# Mutations in a minibinder against ClpS

The target was the bacterial ATP-dependent Clp protease adapter protein ClpS.

Target sequence: MFTVMMHNDDYTTMEFVVEALITVFHKSPTEANRIMLHIHFKGSGMCGIYPYEVAETKVSKVREMSRKEGFPLRCSLEHA

Starting binder sequence: SREAFYAADEAVLRFLRRLDEELAEAGEAGELSDNLSLAELFLDAMENSSEEDREEIIRYFARLMREDEERNQ

A model of the two together, with the target as the first chain:
């Protein structure tokens, strides 16, 4: 199982982070906003724990969304 | 000032505390590594952010609160 981590930067908007958490990681709006604030003010946040193939697919989706919007949002995988 | 800051935040903070309670009742709390609630993160941000960041965060959640009220009318 792998933990997907999302990392803070100075350019990605709060709204984009929340939308990614809801659409890719299926968080409720409230939980997405909680994770978004954690990323913003603590440097990173946990998006979820998944089998490797699922985690990699979700990271790839976020990277695609970020590229389309021009944001430098970074996700990483860590062994759970 | 700190006093003016608290007055501007009260409605937003109350809204966020309500959301935290709803999240706990739904069983969704616990995916954050340090178990900080939405209200706790908001207060930490208000205490530790620049005035510009504080205002931006307040506007974001005030809009979210207003949208929530409109859905419940």
């Amino acid at each position: 199982m792998f933990t997907v981590m999302m990392h803070n930067d100075d350019y990605t908007t709060m709204e984009f982070v929340v939308e990614a958490l809801i659409t890719v990681f299926h968080k409720s709006p409230t939980e997405a906003n909680r994770i978004m604030l954690h990323i913003h003010f603590k440097g990173s946040g946990m998006c979820g724990i998944y089998p490797y193939e699922v985690a990699e697919t979700k990271v790839s989706k976020v990277r695609e969304m970020s590229r389309k919007e021009g944001f430098p949002l970074r996700c990483s995988l860590e062994h759970a | 000032s700190r006093e003016a800051f608290y007055a501007a935040d009260e409605a937003v903070l109350r809204f966020l505390r309500r959301l935290d309670e709803e999240l706990a009742e739904a069983g969704e709390a616990g995916e954050l590594s340090d178990n900080l609630s939405l209200a706790e993160l908001f207060l930490d941000a208000m205490e530790n952010s620049s005035e510009e960041d504080r205002e931006e965060i307040i506007r974001y959640f005030a809009r979210l609160m207003r949208e929530d009220e409109e859905r419940n009318q």

Nothing was measured at the bench: all structures and effects on binding were computed.

## Glu31 to Tyr, Leu38 to Phe and Leu64 to Pro

Mutating binder Glu31 to Tyr, Leu38 to Phe and Leu64 to Pro was predicted to destabilize the complex severely. Binder Glu31 had formed a salt bridge with target Lys27, and Leu38 had rested against target Asn33 and Arg34. The mutant could not be placed reliably. Proline may have disrupted helix 3, but its effect was not isolated.

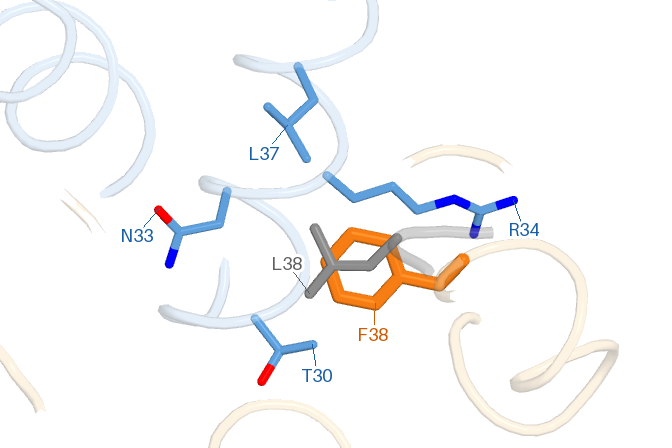
Leu38 to Phe, with the old side chain gray, the new one orange, and target Thr30, Asn33, Arg34 and Leu37 blue. The close-ups each come from a single predicted structure, whose polar contacts are dashed; the discussion ignores those that don't recur across predictions.

## Phe61 to Leu

Phe61 to Leu gave a poorer predicted binder. The helix 3 ring had lain against target Asn33 and Leu37, whereas leucine made no lasting contact, and binder Leu38 and Leu41 also lost some packing. The smaller side chain probably underfilled this site.

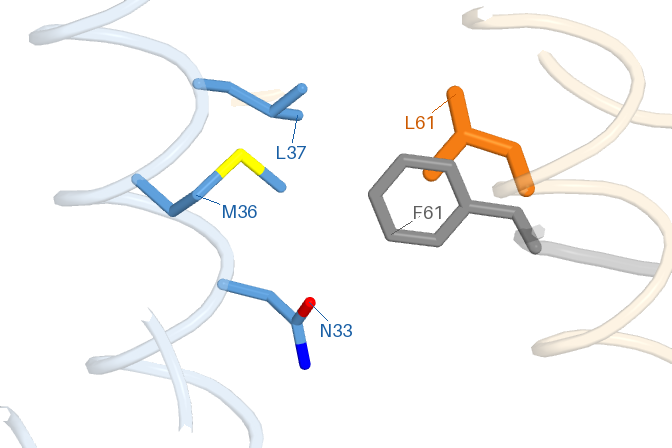
Phe61 to Leu beside target Asn33, Met36 and Leu37.

## Leu23 to Met, Ala29 to Val and Gly30 to Leu

The mutant combining Leu23 to Met, Ala29 to Val and Gly30 to Leu was predicted to bind more tightly and became the parent sequence, the basis for further mutation. Met23 in helix 1 kept the contact with target Thr30 and added target Glu31. In the loop, Val29 made no persistent contact, while Leu30 covered target Arg34, which also gained a salt bridge to binder Asp34. Added packing plausibly helped, although no single mutation could be credited.

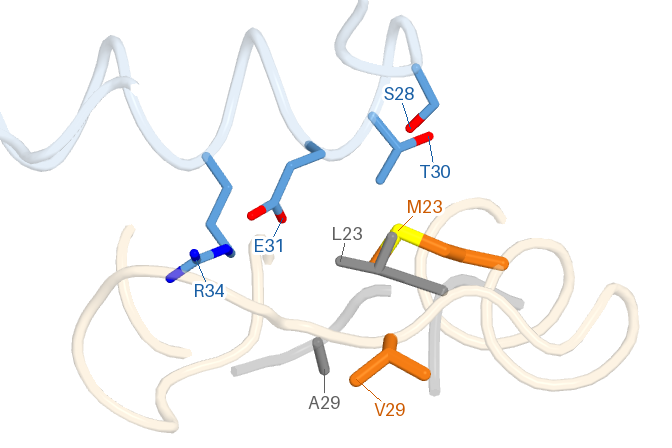
Leu23 to Met and Ala29 to Val with target Ser28, Thr30, Glu31 and Arg34.

## Asn48 to Val, Ile57 to His and Tyr60 to Phe

A far poorer predicted binder resulted from Asn48 to Val, Ile57 to His and Tyr60 to Phe. Asn48 had contacted target Phe41, Ile57 had met target Leu37 and His40, and Tyr60 had hydrogen-bonded to target Asn33. Losing the tyrosine hydroxyl or making position 57 polar may have hurt, but no dependable complex emerged to show this.

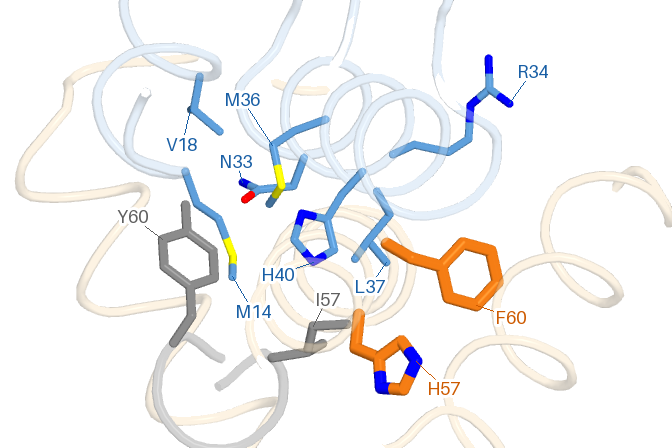
Tyr60 to Phe and Ile57 to His, overlaid on the parent pose, near target Met14, Asn33, Met36, Leu37 and His40.

## Asp20 to His, Leu41 to Phe and Asn48 to Ile

Together, Asp20 to His, Leu41 to Phe and Asn48 to Ile were predicted to destabilize the complex greatly. Asp20 had only grazed target Thr30, whereas Leu41 in helix 2 had sat among target Arg34, Leu37 and His38. A ring might have crowded that site, though the mutant's placement was too uncertain to assign a cause.

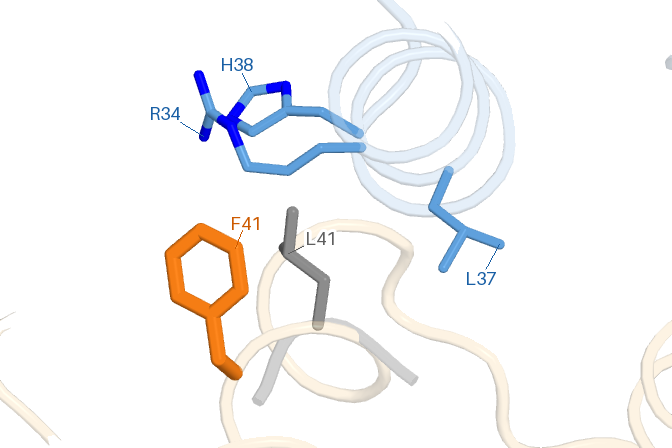
Leu41 to Phe, overlaid on the parent pose, with target Arg34, Leu37 and His38.

## Leu38 to Ile

The Leu38 to Ile mutant was predicted to bind more weakly. This helix 2 position still touched target Thr30 and Arg34 but lost Asn33, and the salt bridge from binder Asp34 to target Arg34 disappeared. Branching nearer the backbone may have fitted less well in this parent sequence.

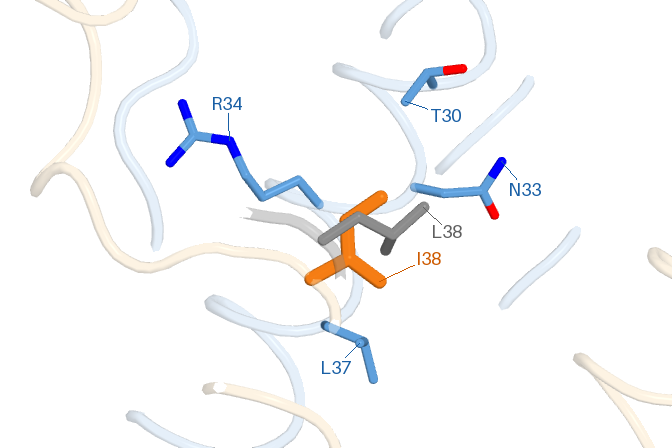
Leu38 to Ile among target Thr30, Asn33, Arg34 and Leu37.

## Leu32 to Gly

Leu32 to Gly was predicted to stabilize the complex and was carried forward. Both residues merely brushed target Met46, but neighboring binder Glu31 gained a backbone hydrogen bond to target Arg34. Glycine's flexibility may have let the loop settle against the target. Binder Asp34 again lost its salt bridge, suggesting that it was dispensable.

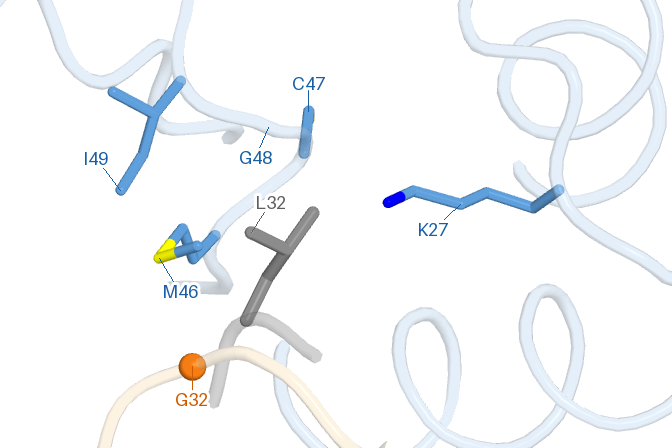
Leu32 to Gly near target Lys27 and Met46 through Ile49.

## Asp44 to Phe, Ala45 to Ile and Asn48 to Phe

With Asp44 to Phe, Ala45 to Ile and Asn48 to Phe, the binder was predicted to bind much more weakly. In helix 2, Ala45 had lain against target Phe41, while Asp44 and Asn48 had made little contact. No reliable bound arrangement was found, perhaps because the combined bulk prevented a close approach.

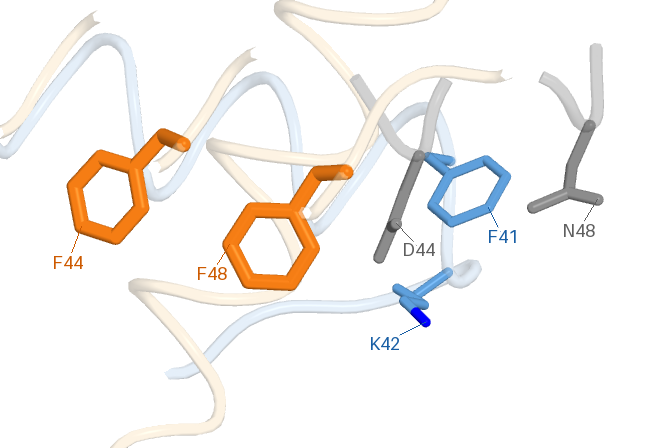
Asp44 to Phe and Asn48 to Phe, overlaid on the parent pose, beside target Phe41 and Lys42.

## Ile57 to Leu

Ile57 to Leu left predicted binding about the same and was not kept. Isoleucine had skimmed target Met14 and Leu37, whereas leucine made fuller contact with target Met14 and Phe41. The extra packing from helix 3 brought no evident benefit.

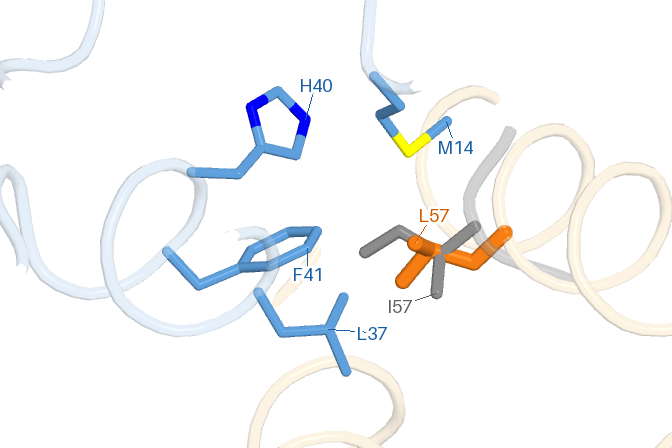
Ile57 to Leu with target Met14, Leu37, His40 and Phe41.

## Met23 to Tyr

Changing Met23 to Tyr produced a poorer predicted binder. Tyrosine retained the packing against target Thr30 and Glu31 and added a hydrogen bond to the latter. However, binder Glu31 now lay near target Glu31, and repulsion between the carboxylates may have outweighed that bond.

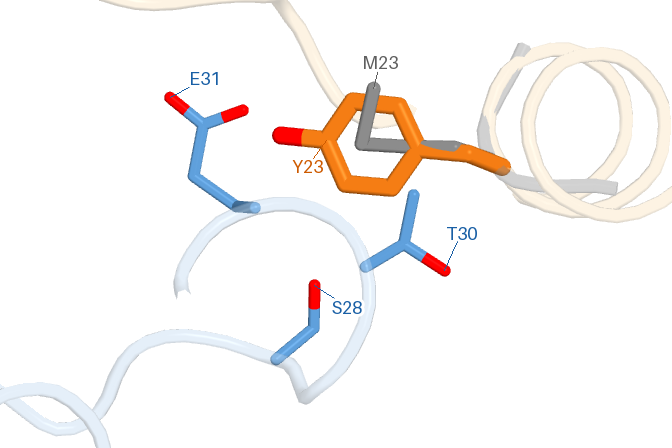
Met23 to Tyr beside target Ser28, Thr30 and Glu31.

## Leu30 to His, Glu31 to Met and Tyr60 to Ser

Leu30 to His, Glu31 to Met and Tyr60 to Ser were jointly predicted to destabilize the complex strongly. His30 hydrogen-bonded to target Glu31 and Arg34, and Met31 reached target Met46, Gly48 and Ile49. Ser60 still hydrogen-bonded to target Asn33 but lost the ring's packing against target Met14, Glu15, Asn33 and Met36. That loss may have outweighed the new loop contacts, although it was not tested alone.

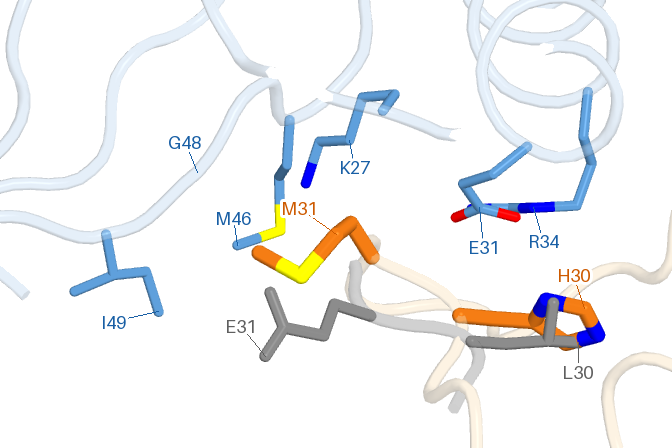
Glu31 to Met and Leu30 to His with target Lys27, Glu31, Arg34, Met46, Gly48 and Ile49.

## Leu64 to Ile

Predicted binding was essentially unchanged by Leu64 to Ile, which was not retained. Leucine had scarcely reached target Asn33 and isoleucine made no stable contact, consistent with a peripheral position on helix 3.

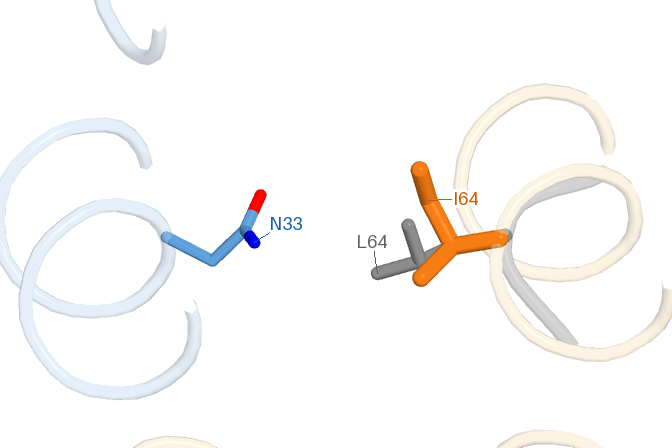
Leu64 to Ile near target Asn33.

## Leu19 to Ala

Leu19 to Ala gave a comparable predicted binder, and the parent sequence stood. Alanine sat against target Thr30, which leucine had only grazed, so a large side chain seemed unnecessary at this helix 1 site.

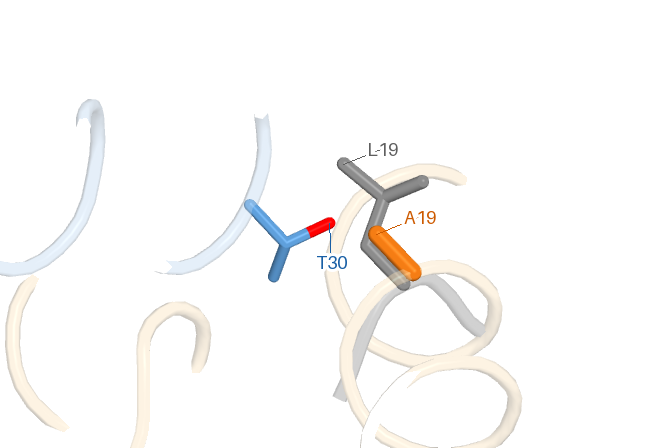
Leu19 to Ala beside target Thr30.

## Glu31 to Ser, Leu38 to Ile and Glu56 to Arg

Combining Glu31 to Ser, Leu38 to Ile and Glu56 to Arg made little difference to predicted stability, and none was kept. Ser31 added hydrogen bonds to target Lys27 and Glu31, while Arg56 touched target Met14 as glutamate had. Ile38 retained target Asn33 this time, so its earlier cost may have depended on context or been offset here.

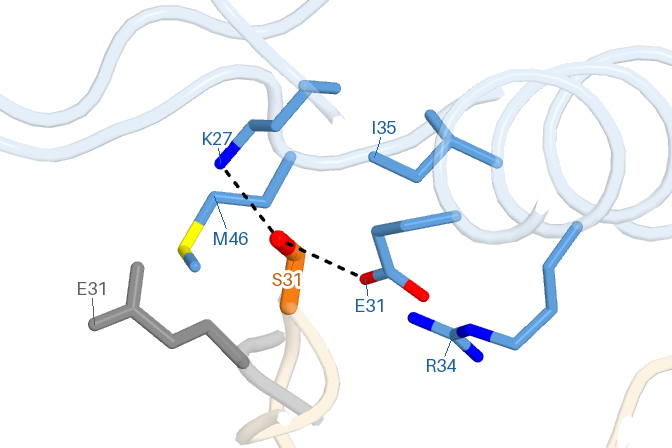
Glu31 to Ser with target Lys27, Glu31, Arg34, Ile35 and Met46.

## Phe61 to Asn

The Phe61 to Asn mutant was predicted to bind far more weakly. Without the ring that had covered target Asn33 and Leu37, the binder had no well-defined placement. Taken with the leucine mutant, this suggested that both size and hydrophobicity mattered.

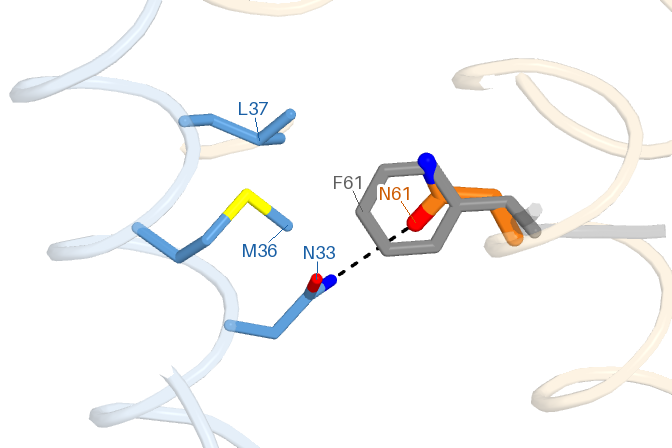
Phe61 to Asn beside target Asn33, Met36 and Leu37.

## Ser33 to Glu, Asp44 to Arg and Arg63 to Lys

Ser33 to Glu, Asp44 to Arg and Arg63 to Lys were together predicted to be neutral and were not adopted. Glu33 hardly engaged the target, and Lys63 lost arginine's salt bridge to target Glu15. Arg44 met target Phe41 but approached the like-charged target Lys42, which gained a salt bridge to binder Asp34. Gains and losses may have canceled.

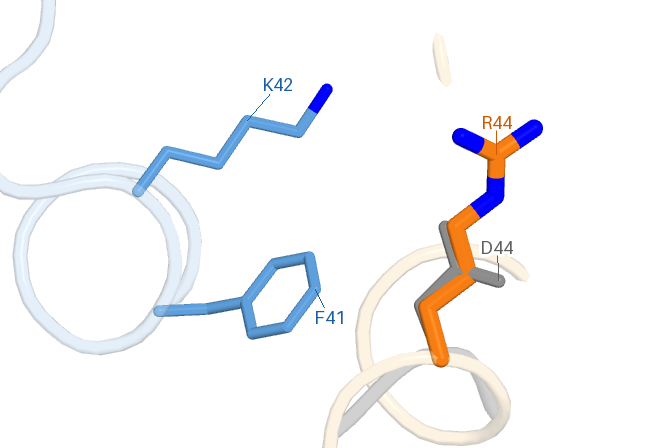
Asp44 to Arg near target Phe41 and Lys42.

## Asp53 to Ala

Asp53 to Ala had no appreciable effect on predicted binding and was set aside. The helix 3 aspartate had made only glancing contact with target His40, so there was probably little to lose.

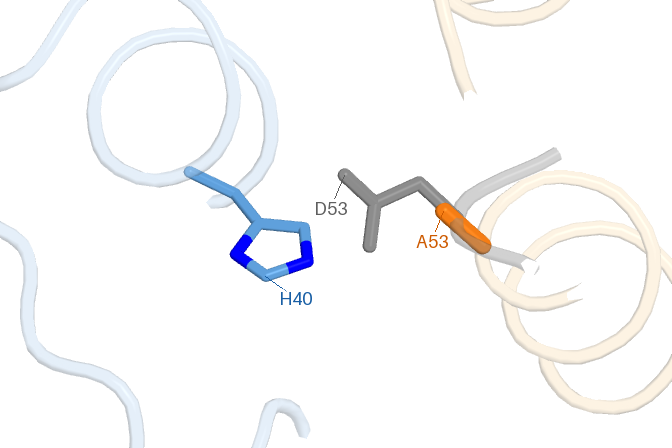
Asp53 to Ala near target His40.

## Asn48 to Lys

Asn48 to Lys yielded a better predicted binder and was retained. Asparagine had made no consistent contact in this parent sequence, whereas lysine lay against target Phe41. Its long, flexible chain probably reached the ring more easily from helix 2, and its positive charge may also have suited an aromatic partner.

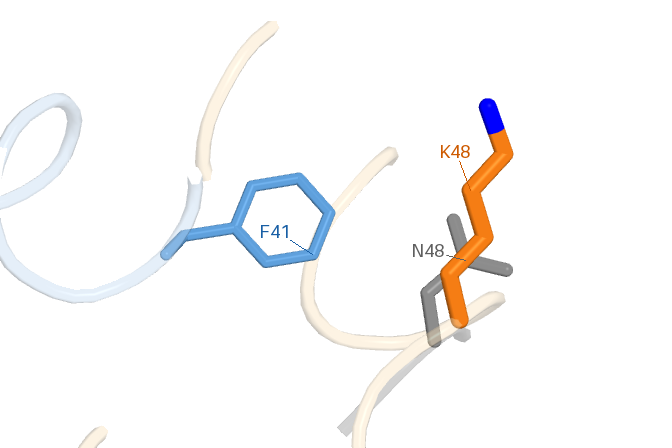
Asn48 to Lys beside target Phe41.

## The final sequence

The best design carried Leu23 to Met, Ala29 to Val, Gly30 to Leu, Leu32 to Gly and Asn48 to Lys. It was predicted to bind far more tightly than the starting sequence, through a confidently modeled interface.

Final binder sequence: SREAFYAADEAVLRFLRRLDEEMAEAGEVLEGSDNLSLAELFLDAMEKSSEEDREEIIRYFARLMREDEERNQ

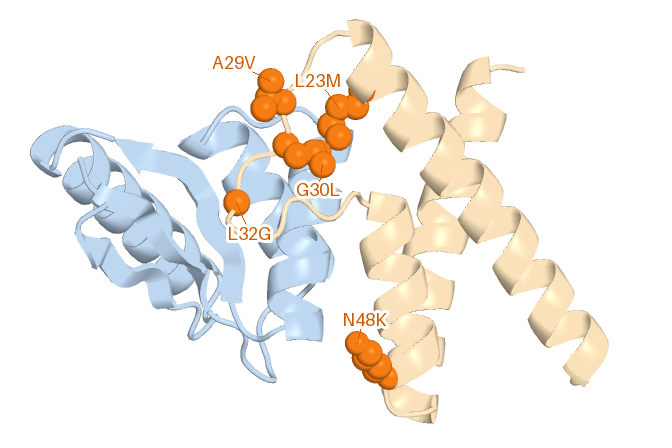
The final complex, with the target pale blue, the binder pale orange and the mutated side chains as orange spheres.

## What the predictions favored

The predictions favored large hydrophobic side chains against the target helix bearing Asn33, Arg34 and Leu37. The evidence was clearest for binder Phe61 and depended more on context for Leu38. Support for Leu41 and Tyr60 came from their contacts and from combined mutants.

At one edge, the preferred binder placed Met23 against target Thr30 and Glu31, and Leu30 against target Arg34, with a flexible Gly32 in the loop. At the other, it set a small Ala45 and a long Lys48 against target Phe41. Binder Glu31, Asp44 and Arg63 paired with target Lys27, Lys42 and Glu15, respectively, although none was shown to be essential.

The predictions disfavored shrinking binder Phe61 and placing tyrosine at position 23, as well as combinations that removed the Tyr60 ring, put proline in helix 3 or loaded helix 2 with bulky hydrophobic residues. Extra hydrogen bonds did not by themselves ensure tighter predicted binding.